Interviewer: The target is a PIN domain-containing protein from Artemia franciscana, and the binder is a nanobody, with each chain numbered sequentially as shown. Every structure and binding effect discussed here is a model's prediction, not a laboratory result.
Target sequence: MDLLALDIVFDTNILLKHHLQGLWKLREMAERTVVKMTFLIPQIVLTELHHFSDPELEVFARKARKYIQVLENKGTGLVIETPQDAEQANSLFESKLNDDEILKCCLLMKQRGKDVVLFSDDHMLLIKARIYSLKAFQRRTLP
Starting nanobody, the first reference: QVQLQESGGGLVQAGGSLRLSCAASGNPDDFYIAGWYRQAPGKEREFVAAISWDGRTNYADSVKGRFTISRDNAKNTVYLQMNSLKPEDTAVYYCASLFRGYWGQGTQVTVSS

Predicted structure:
Amino acid sequence: MDLLALDIVFDTNILLKHHLQGLWKLREMAERTVVKMTFLIPQIVLTELHHFSDPELEVFARKARKYIQVLENKGTGLVIETPQDAEQANSLFESKLNDDEILKCCLLMKQRGKDVVLFSDDHMLLIKARIYSLKAFQRRTLP
Amino acid sequence: QVQLQESGGGLVQAGGSLRLSCAASGNPDDFYIAGWYRQAPGKEREFVAAISWDGRTNYADSVKGRFTISRDNAKNTVYLQMNSLKPEDTAVYYCASLFRGYWGQGTQVTVSS
């Protein structure tokens, strides 16, 4: 059986607001399909998850960090961008905006032949992704 | 909200053919990875076929060589061509969209001997 393999990247806001439900739905679907999913966490997303001062956002950020740690400890289904790859990705074009660092992470993996999908509710990041022919989707709010 | 509409099911004699269609209303990206599943009475839902946005396909061993999945991205539609049908192919067939987490309502396929 041939597997379809995808690298899935989440913008920080997706992980904060809907990460558990979105990830569970994707895992549930992947278990019923022949699709292998790897969650790729950009360095900038980890950095953002550690810098919330708002107590409500910090609660969600802490839950997201714990989920990432659990998946990383299991050694399956999650990869954290290495600092070396982040440096190489930053050479693709000039910008130090956090959204552009997420985009560069995706584009480096795409350049290496990976099938990469970005999830974000940031309208401008979605537009930029489409300009570079990167598949990107919004994660809609659940009822 | 995505709605998936299956069509093309029916009653057919063994050795016959049917073509199922699944149309999504809404965003053309709804079928980034799409597939067909089936469920016979008293059995678990099982994988039949999947297709990626760029046309790569995957099939269950039980249907390989007999079924063909295809897509028309302009119509936001996925098809399942079922040839050389057998009574064991009798089931409700469901269309699925991976990233939207949705199932269609299902279409009945009945293969008589």
């Amino acid at each position: 059986m041939d597997l379809l393999a995808l690298d899935i990247v989440f913008d920080t806001n997706i992980l904060l607001k809907h990460h558990l439900q979105g990830l569970w739905k994707l895992r549930e679907m992947a278990e019923r399909t022949v699709v292998k999913m790897t969650f790729l966490i950009p360095q900038i997303v980890l950095t953002e998850l550690h810098h919330f001062s708002d107590p409500e956002l910090e609660v969600f950020a802490r839950k997201a960090r714990k989920y990432i740690q659990v998946l990383e400890n299991k050694g399956t289904g999650l990869v954290i961008e290495t600092p070396q790859d982040a440096e190489q990705a930053n050479s693709l074009f000039e910008s130090k905006l956090n959204d552009d660092e997420i985009l560069k992470c995706c584009l480096l993996m795409k350049q290496r032949g990976k099938d990469v999908v970005l999830f974000s509710d940031d309208h401008m990041l979605l537009i930029k992704a489409r300009i570079y022919s990167l598949k990107a989707f919004q994660r809609r709010t659940l009822p | 909200q995505v709605q998936l509409q299956e069509s093309g099911g029916g009653l057919v004699q063994a050795g016959g053919s049917l073509r199922l269609s699944c149309a999504a209303s809404g965003n053309p990206d709804d079928f980034y990875i799409a597939g067909w599943y089936r469920q016979a009475p008293g059995k678990e839902r099982e994988f039949v076929a999947a297709i990626s946005w760029d046309g790569r396909t995957n099939y269950a061993d039980s249907v390989k060589g007999r079924f063909t999945i295809s897509r028309d991205n302009a119509k936001n539609t996925v098809y399942l061509q079922m040839n050389s049908l057998k009574p064991e192919d009798t089931a409700v067939y469901y269309c699925a969209s991976l990233f939207r987490g949705y199932w269609g309502q299902g279409t009945q396929v009945t293969v008589s001997s």
The first candidate combines Y32I in CDR1 with N58W in CDR2. What do the old residues do, and what follows?

Designer: Tyr32 lies against the target's Val117, Lys135 and Phe137, while Asn58 touches its Val34. Together the substitutions are predicted to be neutral, so the reference stays. Ile32 keeps only Phe137, and Trp58 reaches Asp2 and Leu4 instead of Val34. The contact lost at 32 may offset the one gained at 58, but the pair can't be separated.

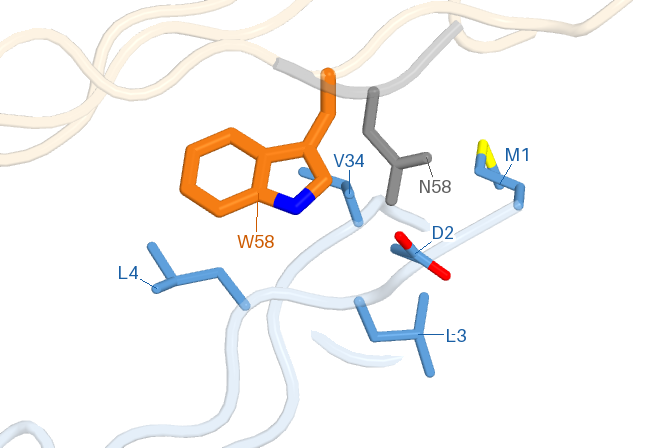
Close-up of N58W, with the old side chain in gray, the new one in orange and the target's Met1, Asp2, Leu3, Leu4 and Val34 in blue. Throughout, dashed lines are the polar contacts of just the one model drawn; a bond that most other predictions lack is treated as absent in the text.

Interviewer: Next, D29Y and I33V, both in CDR1, on that same reference.

Designer: Asp29 rests on the target's Phe137, and Ile33 sits against Leu6 and Val35. Predicted affinity decreases, and the reference is unchanged. The model can't place this complex with confidence, so there are no new contacts to read. Valine is smaller than isoleucine and may fill the space by Leu6 and Val35 less well, but Tyr29 could equally be to blame.

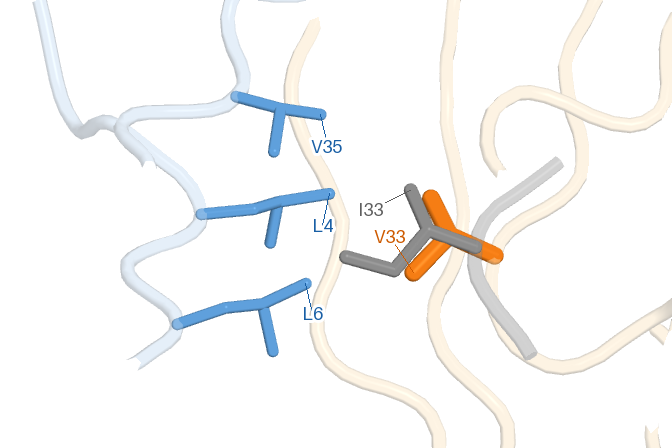
Close-up of I33V beside the target's Leu4, Leu6 and Val35.

Interviewer: What about S52G in CDR2 with F99Y in CDR3?

Designer: Ser52 only grazes the target's Leu4. Phe99 is far busier: it packs among Leu6, Ile8, Leu26, Met37, Val117, Phe119 and Phe137, and its backbone hydrogen-bonds to Arg139. The candidate comes out behind in the prediction, so the reference holds. Again the pose is too uncertain to interpret. One plausible cost is tyrosine's hydroxyl, a polar group brought into greasy surroundings.

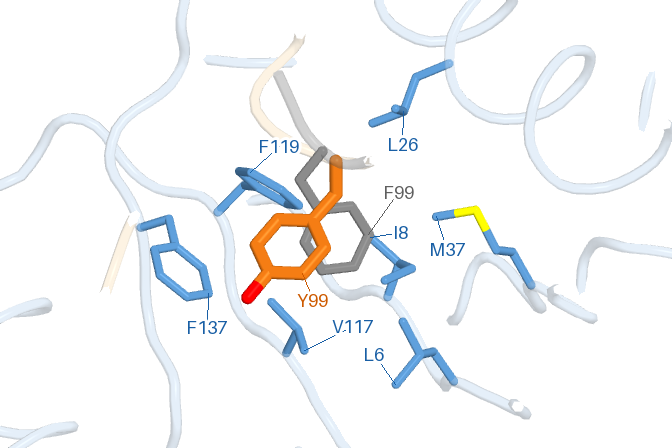
Close-up of F99Y with the target's Leu6, Ile8, Leu26, Met37, Val117, Phe119 and Phe137.

Interviewer: The next candidate keeps position 99 aromatic with F99W and adds Y32K.

Designer: The old residues are the ones already described: Phe99 in its greasy pocket, Tyr32 against Val117, Lys135 and Phe137 of the target. This pair is predicted to be deleterious, and the reference stands. No trustworthy pose comes back. Lys32 would bring a positive charge near the target's own Lys135, which may contribute, though tryptophan's extra bulk is another candidate cause.

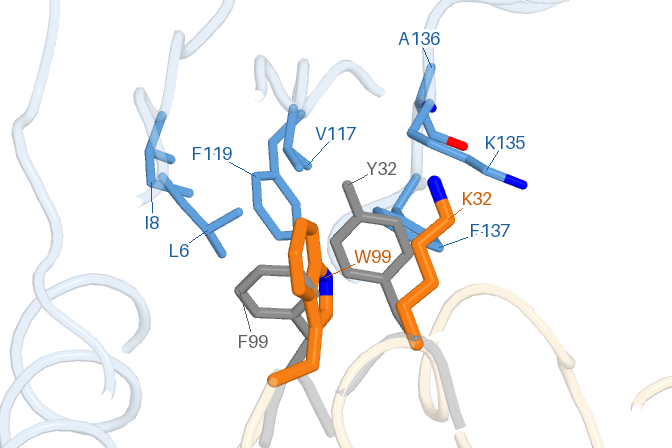
Close-up of F99W and Y32K, the variant laid onto the earlier design's pose, with the target's Leu6, Ile8, Val117, Phe119, Lys135, Ala136 and Phe137.

Interviewer: Now a single substitution, S52R.

Designer: Ser52 makes only that faint contact with the target's Leu4. With arginine there, predicted affinity increases, and S52R is carried into the reference. Arg52 packs on Leu4 and forms a salt bridge with Asp115, while the whole pose shifts somewhat. Opposite charges meeting is the likely reason.

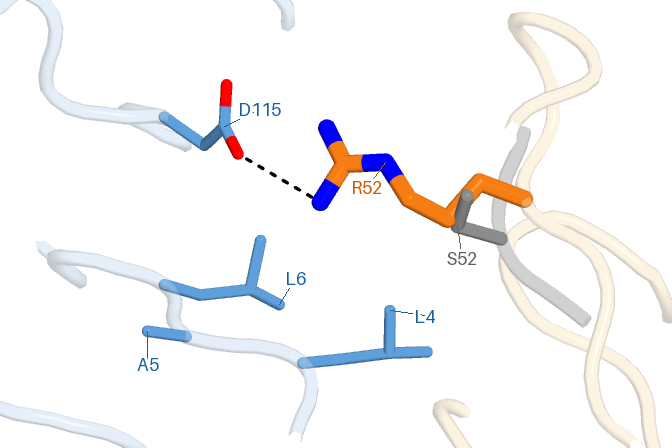
Close-up of S52R with the target's Leu4, Ala5, Leu6 and Asp115.

Interviewer: On the updated reference, N58K comes together with R100L in CDR3.

Designer: In this pose Asn58 touches the target's Leu4. Arg100 packs on Thr141, and its side chain hydrogen-bonds to that residue's backbone. The modelled interface improves, and both substitutions are carried forward. Lys58 still touches Leu4, and Leu100 still packs on Thr141 without the hydrogen bond. Elsewhere, Tyr32 gains a hydrogen bond to Asp115 while Arg56 loses its salt bridge there. Leucine may pay less than arginine for leaving water, but the gain can't be assigned to either change.

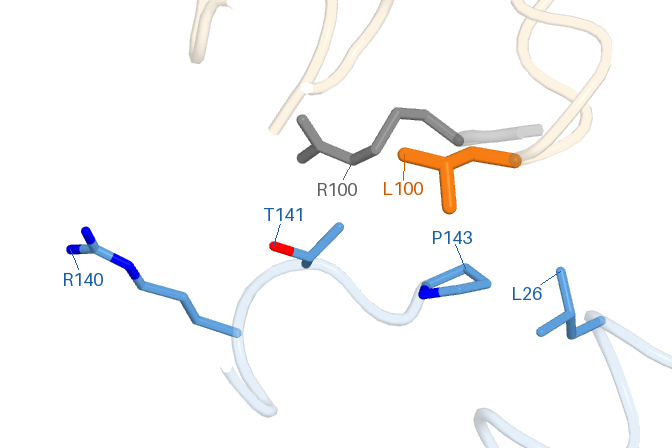
Close-up of R100L with the target's Leu26, Arg140, Thr141 and Pro143.

Interviewer: R52S now puts serine back at position 52, with everything else kept.

Designer: Arg52 has a salt bridge with the target's Asp115, packs on Leu3 and hydrogen-bonds to Leu3's backbone. Even so, the prediction barely separates the two designs, and the reference keeps Arg52. Ser52 merely brushes Leu3. However, Arg56 regains a salt bridge with Asp115, which probably compensates for the lost charge.

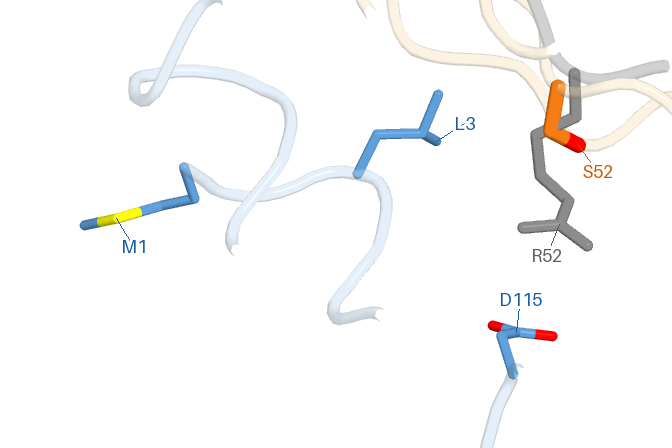
Close-up of R52S with the target's Met1, Leu3 and Asp115.

Interviewer: D29F is paired with D54N in the next candidate.

Designer: Asp29 touches the target's Phe137, and Asp54 has no steady partner. The result is a large predicted loss, so the reference stays. The model gives no dependable pose, and the old contacts don't explain a drop of that size.

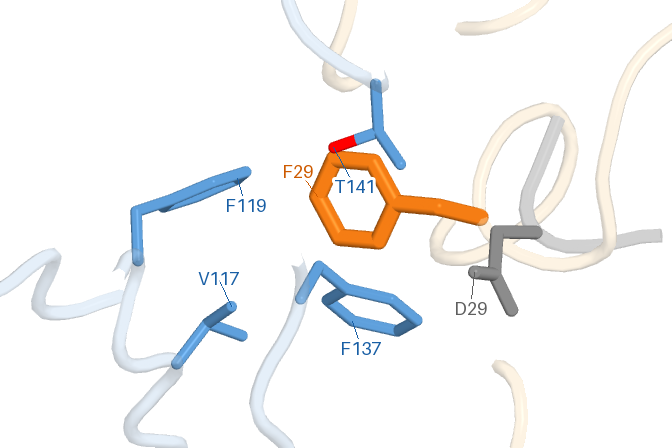
Close-up of D29F with the target's Val117, Phe119, Phe137 and Thr141.

Interviewer: And R52T with L100Q?

Designer: Arg52 has its links to the target's Leu3 and Asp115, and Leu100 packs on Thr141. Predicted affinity decreases, and neither change is kept. The pose moves: Thr52 just grazes Leu4, and Gln100 loses Thr141 but gains a backbone hydrogen bond to Arg139. Tyr32 also gives up its hydrogen bond to Asp115. Trading a greasy side chain for a polar one at 100 may hurt, though the two effects are tangled.

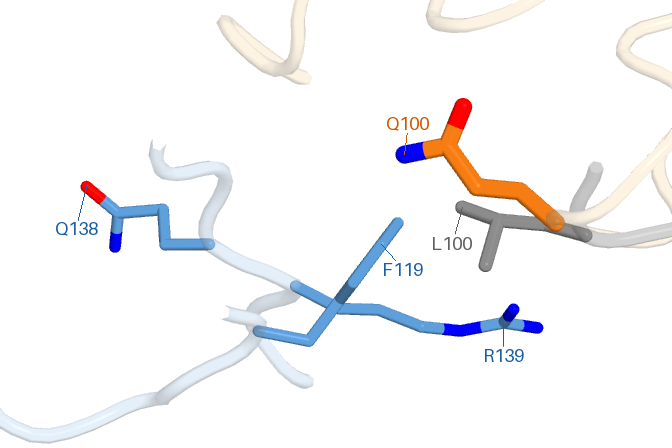
Close-up of L100Q, the old binder laid onto the new pose, with the target's Phe119, Gln138 and Arg139.

Interviewer: The next candidate is D29F by itself.

Designer: Asp29 still sits on the target's Phe137. Alone, the substitution is predicted to be deleterious, and the reference keeps Asp29. Phe29 holds Phe137 and adds Thr141, so the contacts look richer, not poorer. They don't explain the loss.

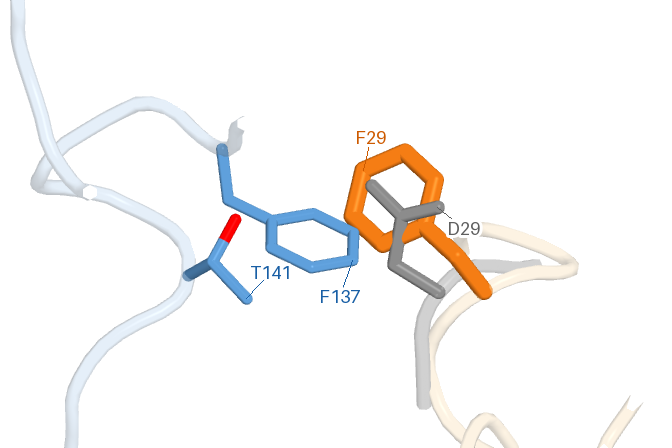
Close-up of D29F with the target's Phe137 and Thr141.

Interviewer: Then R52I with L100M, two greasy side chains.

Designer: They replace Arg52, with its salt bridge to the target's Asp115, and Leu100, with its packing on Thr141. The candidate comes out behind in the prediction, and the reference is untouched. Ile52 packs on Leu4, Met100 only skims Leu26, and the pose shifts. Isoleucine can't answer Asp115's charge, and Tyr32's hydrogen bond to that residue goes too; that may be part of the cost.

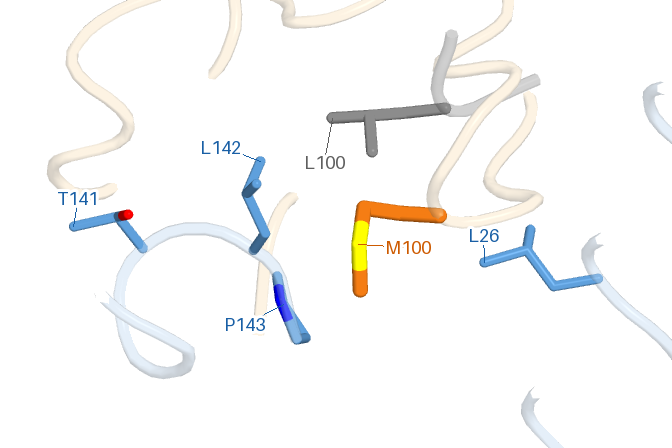
Close-up of L100M with the target's Leu26, Thr141, Leu142 and Pro143.

Interviewer: Two neighbouring CDR3 positions change next: L98I and L100S.

Designer: Leu98 lightly touches the target's Thr33, Val34, Val35 and Met37, and Leu100 packs on Thr141. The modelled interface deteriorates, so the reference remains. Ile98 settles on Thr33 and Val35, while Ser100 finds no steady partner. Serine is probably too small and polar to replace leucine there, although L98I isn't cleared by this result.

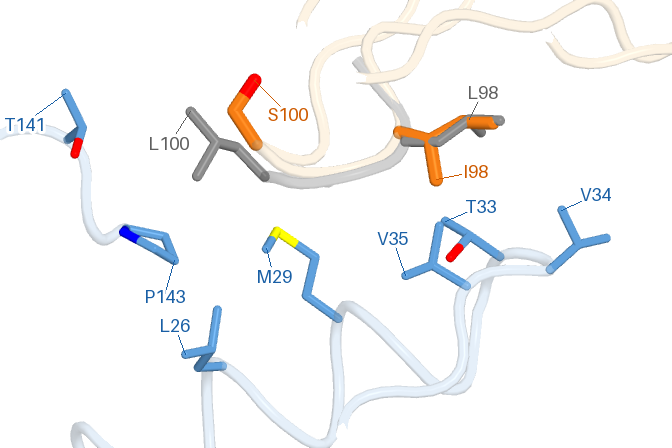
Close-up of L98I and L100S with the target's Leu26, Met29, Thr33, Val34, Val35, Thr141 and Pro143.

Interviewer: D29F returns, now accompanied by A96P in CDR3.

Designer: Asp29 is on the target's Phe137 as before, and Ala96 has no steady contact. This time the pair is predicted to be beneficial, and both changes enter the reference. Phe29 now packs among Met37, Val117, Phe119 and Phe137, a broader greasy patch than it finds alone. Pro96 barely meets Thr33. Since D29F by itself loses, the pairing seems to matter, perhaps because proline stiffens the loop, but A96P is never tested alone.

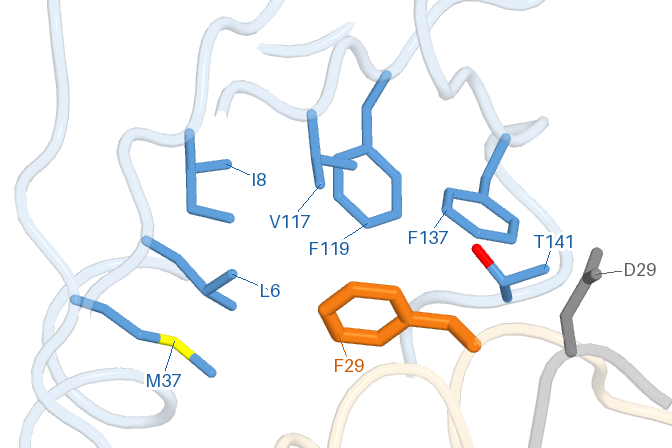
Close-up of D29F with the target's Leu6, Ile8, Met37, Val117, Phe119, Phe137 and Thr141.

Interviewer: On that new reference, R52S is combined with K58V.

Designer: Arg52 holds the target's Leu3 and Asp115, and Lys58 touches Leu4. The candidate comes out ahead in the prediction, and both substitutions are carried forward. Val58 packs on Asp2, Leu3, Leu4 and Val34, while Ser52 makes only faint contact. Arg56's side chain hydrogen-bonds to Gly113's backbone. One blemish is Asp54, now close to the like-charged Asp115. Valine's greasy side chain suits those neighbours, a likely source of the gain, though the pair isn't split.

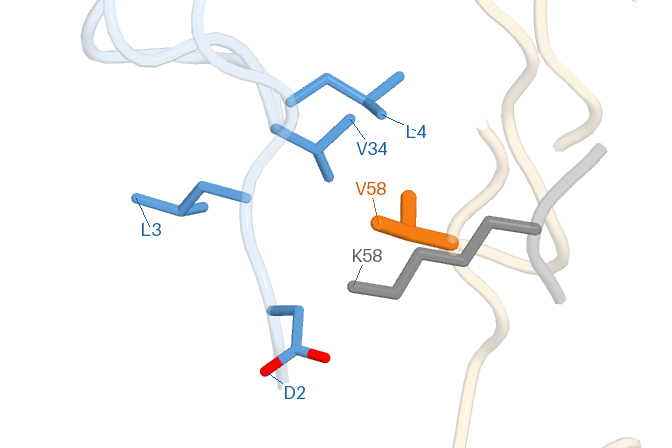
Close-up of K58V with the target's Asp2, Leu3, Leu4 and Val34.

Interviewer: D54W and V58W would put two tryptophans in CDR2.

Designer: Asp54 sits near the target's Asp115, and Val58 has the Asp2, Leu3, Leu4 and Val34 contacts just described. The prediction is a large loss, and the reference stands. No reliable pose emerges. Such bulk may not fit where valine does, but either tryptophan could be responsible.

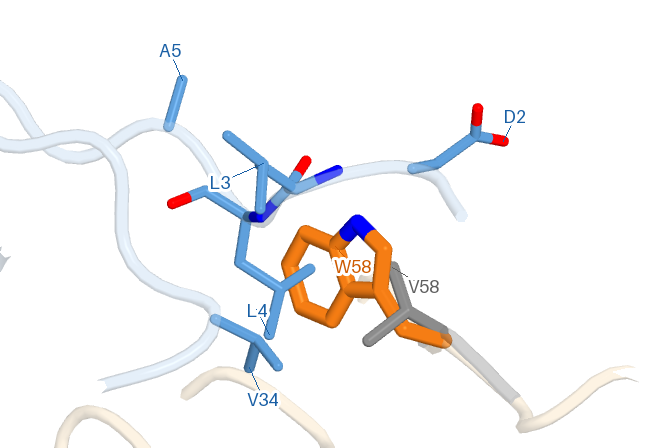
Close-up of V58W, the variant laid onto the earlier design's pose, with the target's Asp2, Leu3, Leu4, Ala5 and Val34.

Interviewer: F99W is tried again, this time with L100T.

Designer: In the current pose Phe99 packs on the target's Leu26, Met29, Ala30, Met37 and Pro143, and Leu100 on Thr33. Predicted affinity falls sharply, leaving the reference as it is. Trp99 keeps only Leu26 and Met37, and Thr100 just grazes Met29 and Pro143. The larger ring system probably fits this pocket less well, with threonine's weaker contact a possible second cost.

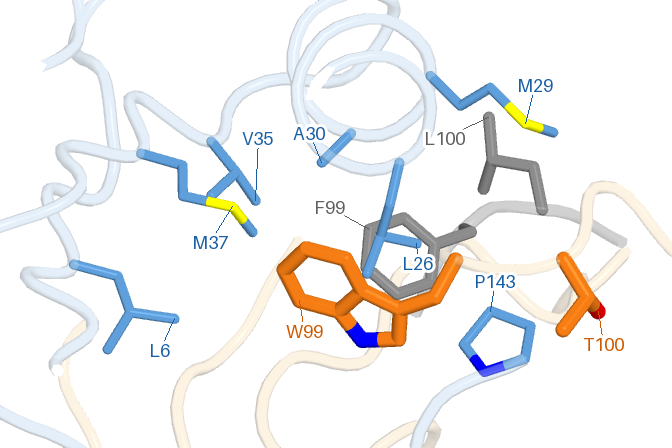
Close-up of F99W and L100T with the target's Leu6, Leu26, Met29, Ala30, Val35, Met37 and Pro143.

Interviewer: And F99Q alone?

Designer: It replaces the same Phe99, with the same greasy neighbours on the target. The result is a predicted loss, and Phe99 stays. Gln99 only brushes Leu26 and Met29. A polar side chain is a poor match for that pocket, and here no second change muddies the reading.

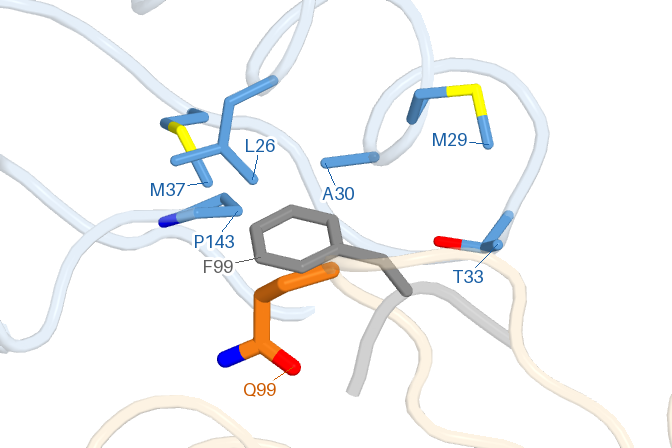
Close-up of F99Q with the target's Leu26, Met29, Ala30, Thr33, Met37 and Pro143.

Interviewer: Which design is best overall, then?

Designer: The reference from R52S with K58V. Against the start it carries D29F, N58V, A96P and R100L, with position 52 back to its original serine, and its predicted affinity is far better.
Final nanobody: QVQLQESGGGLVQAGGSLRLSCAASGNPFDFYIAGWYRQAPGKEREFVAAISWDGRTVYADSVKGRFTISRDNAKNTVYLQMNSLKPEDTAVYYCPSLFLGYWGQGTQVTVSS

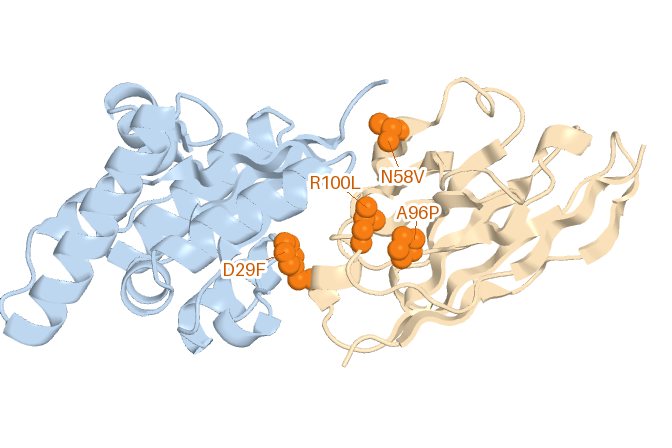
The whole final complex, target in pale blue and binder in pale orange, with the side chains that differ from the start as orange spheres.

Interviewer: What does this target want from a binder?

Designer: The predictions favor a greasy core with a few well-placed polar contacts. Position 99 wants phenylalanine: glutamine loses on its own, and tyrosine and tryptophan appear only in losing pairs. Position 100 seems to prefer leucine, since glutamine, methionine, serine and threonine all sit in losing pairs. Position 58 suits a compact greasy residue such as valine against Leu3, Leu4 and Val34; tryptophan there is neutral in one pair and part of a large loss in another.

Phenylalanine at 29 pays off only alongside Pro96, so it's best treated as a pair. Tyr32 and Ile33 are worth keeping, the first for Phe137 and Asp115, the second for Leu4, Leu6 and Val35, though their replacements are never tested alone. Near the target's Asp115, a positive charge helps at 52 early on, but becomes dispensable once Arg56 can serve that area.

What to avoid is polarity at 99, probably also at 100, and extra bulk at 99. Asp54 near Asp115 looks unfavorable, yet both of its replacements come in losing pairs, so the predictions offer no proven remedy.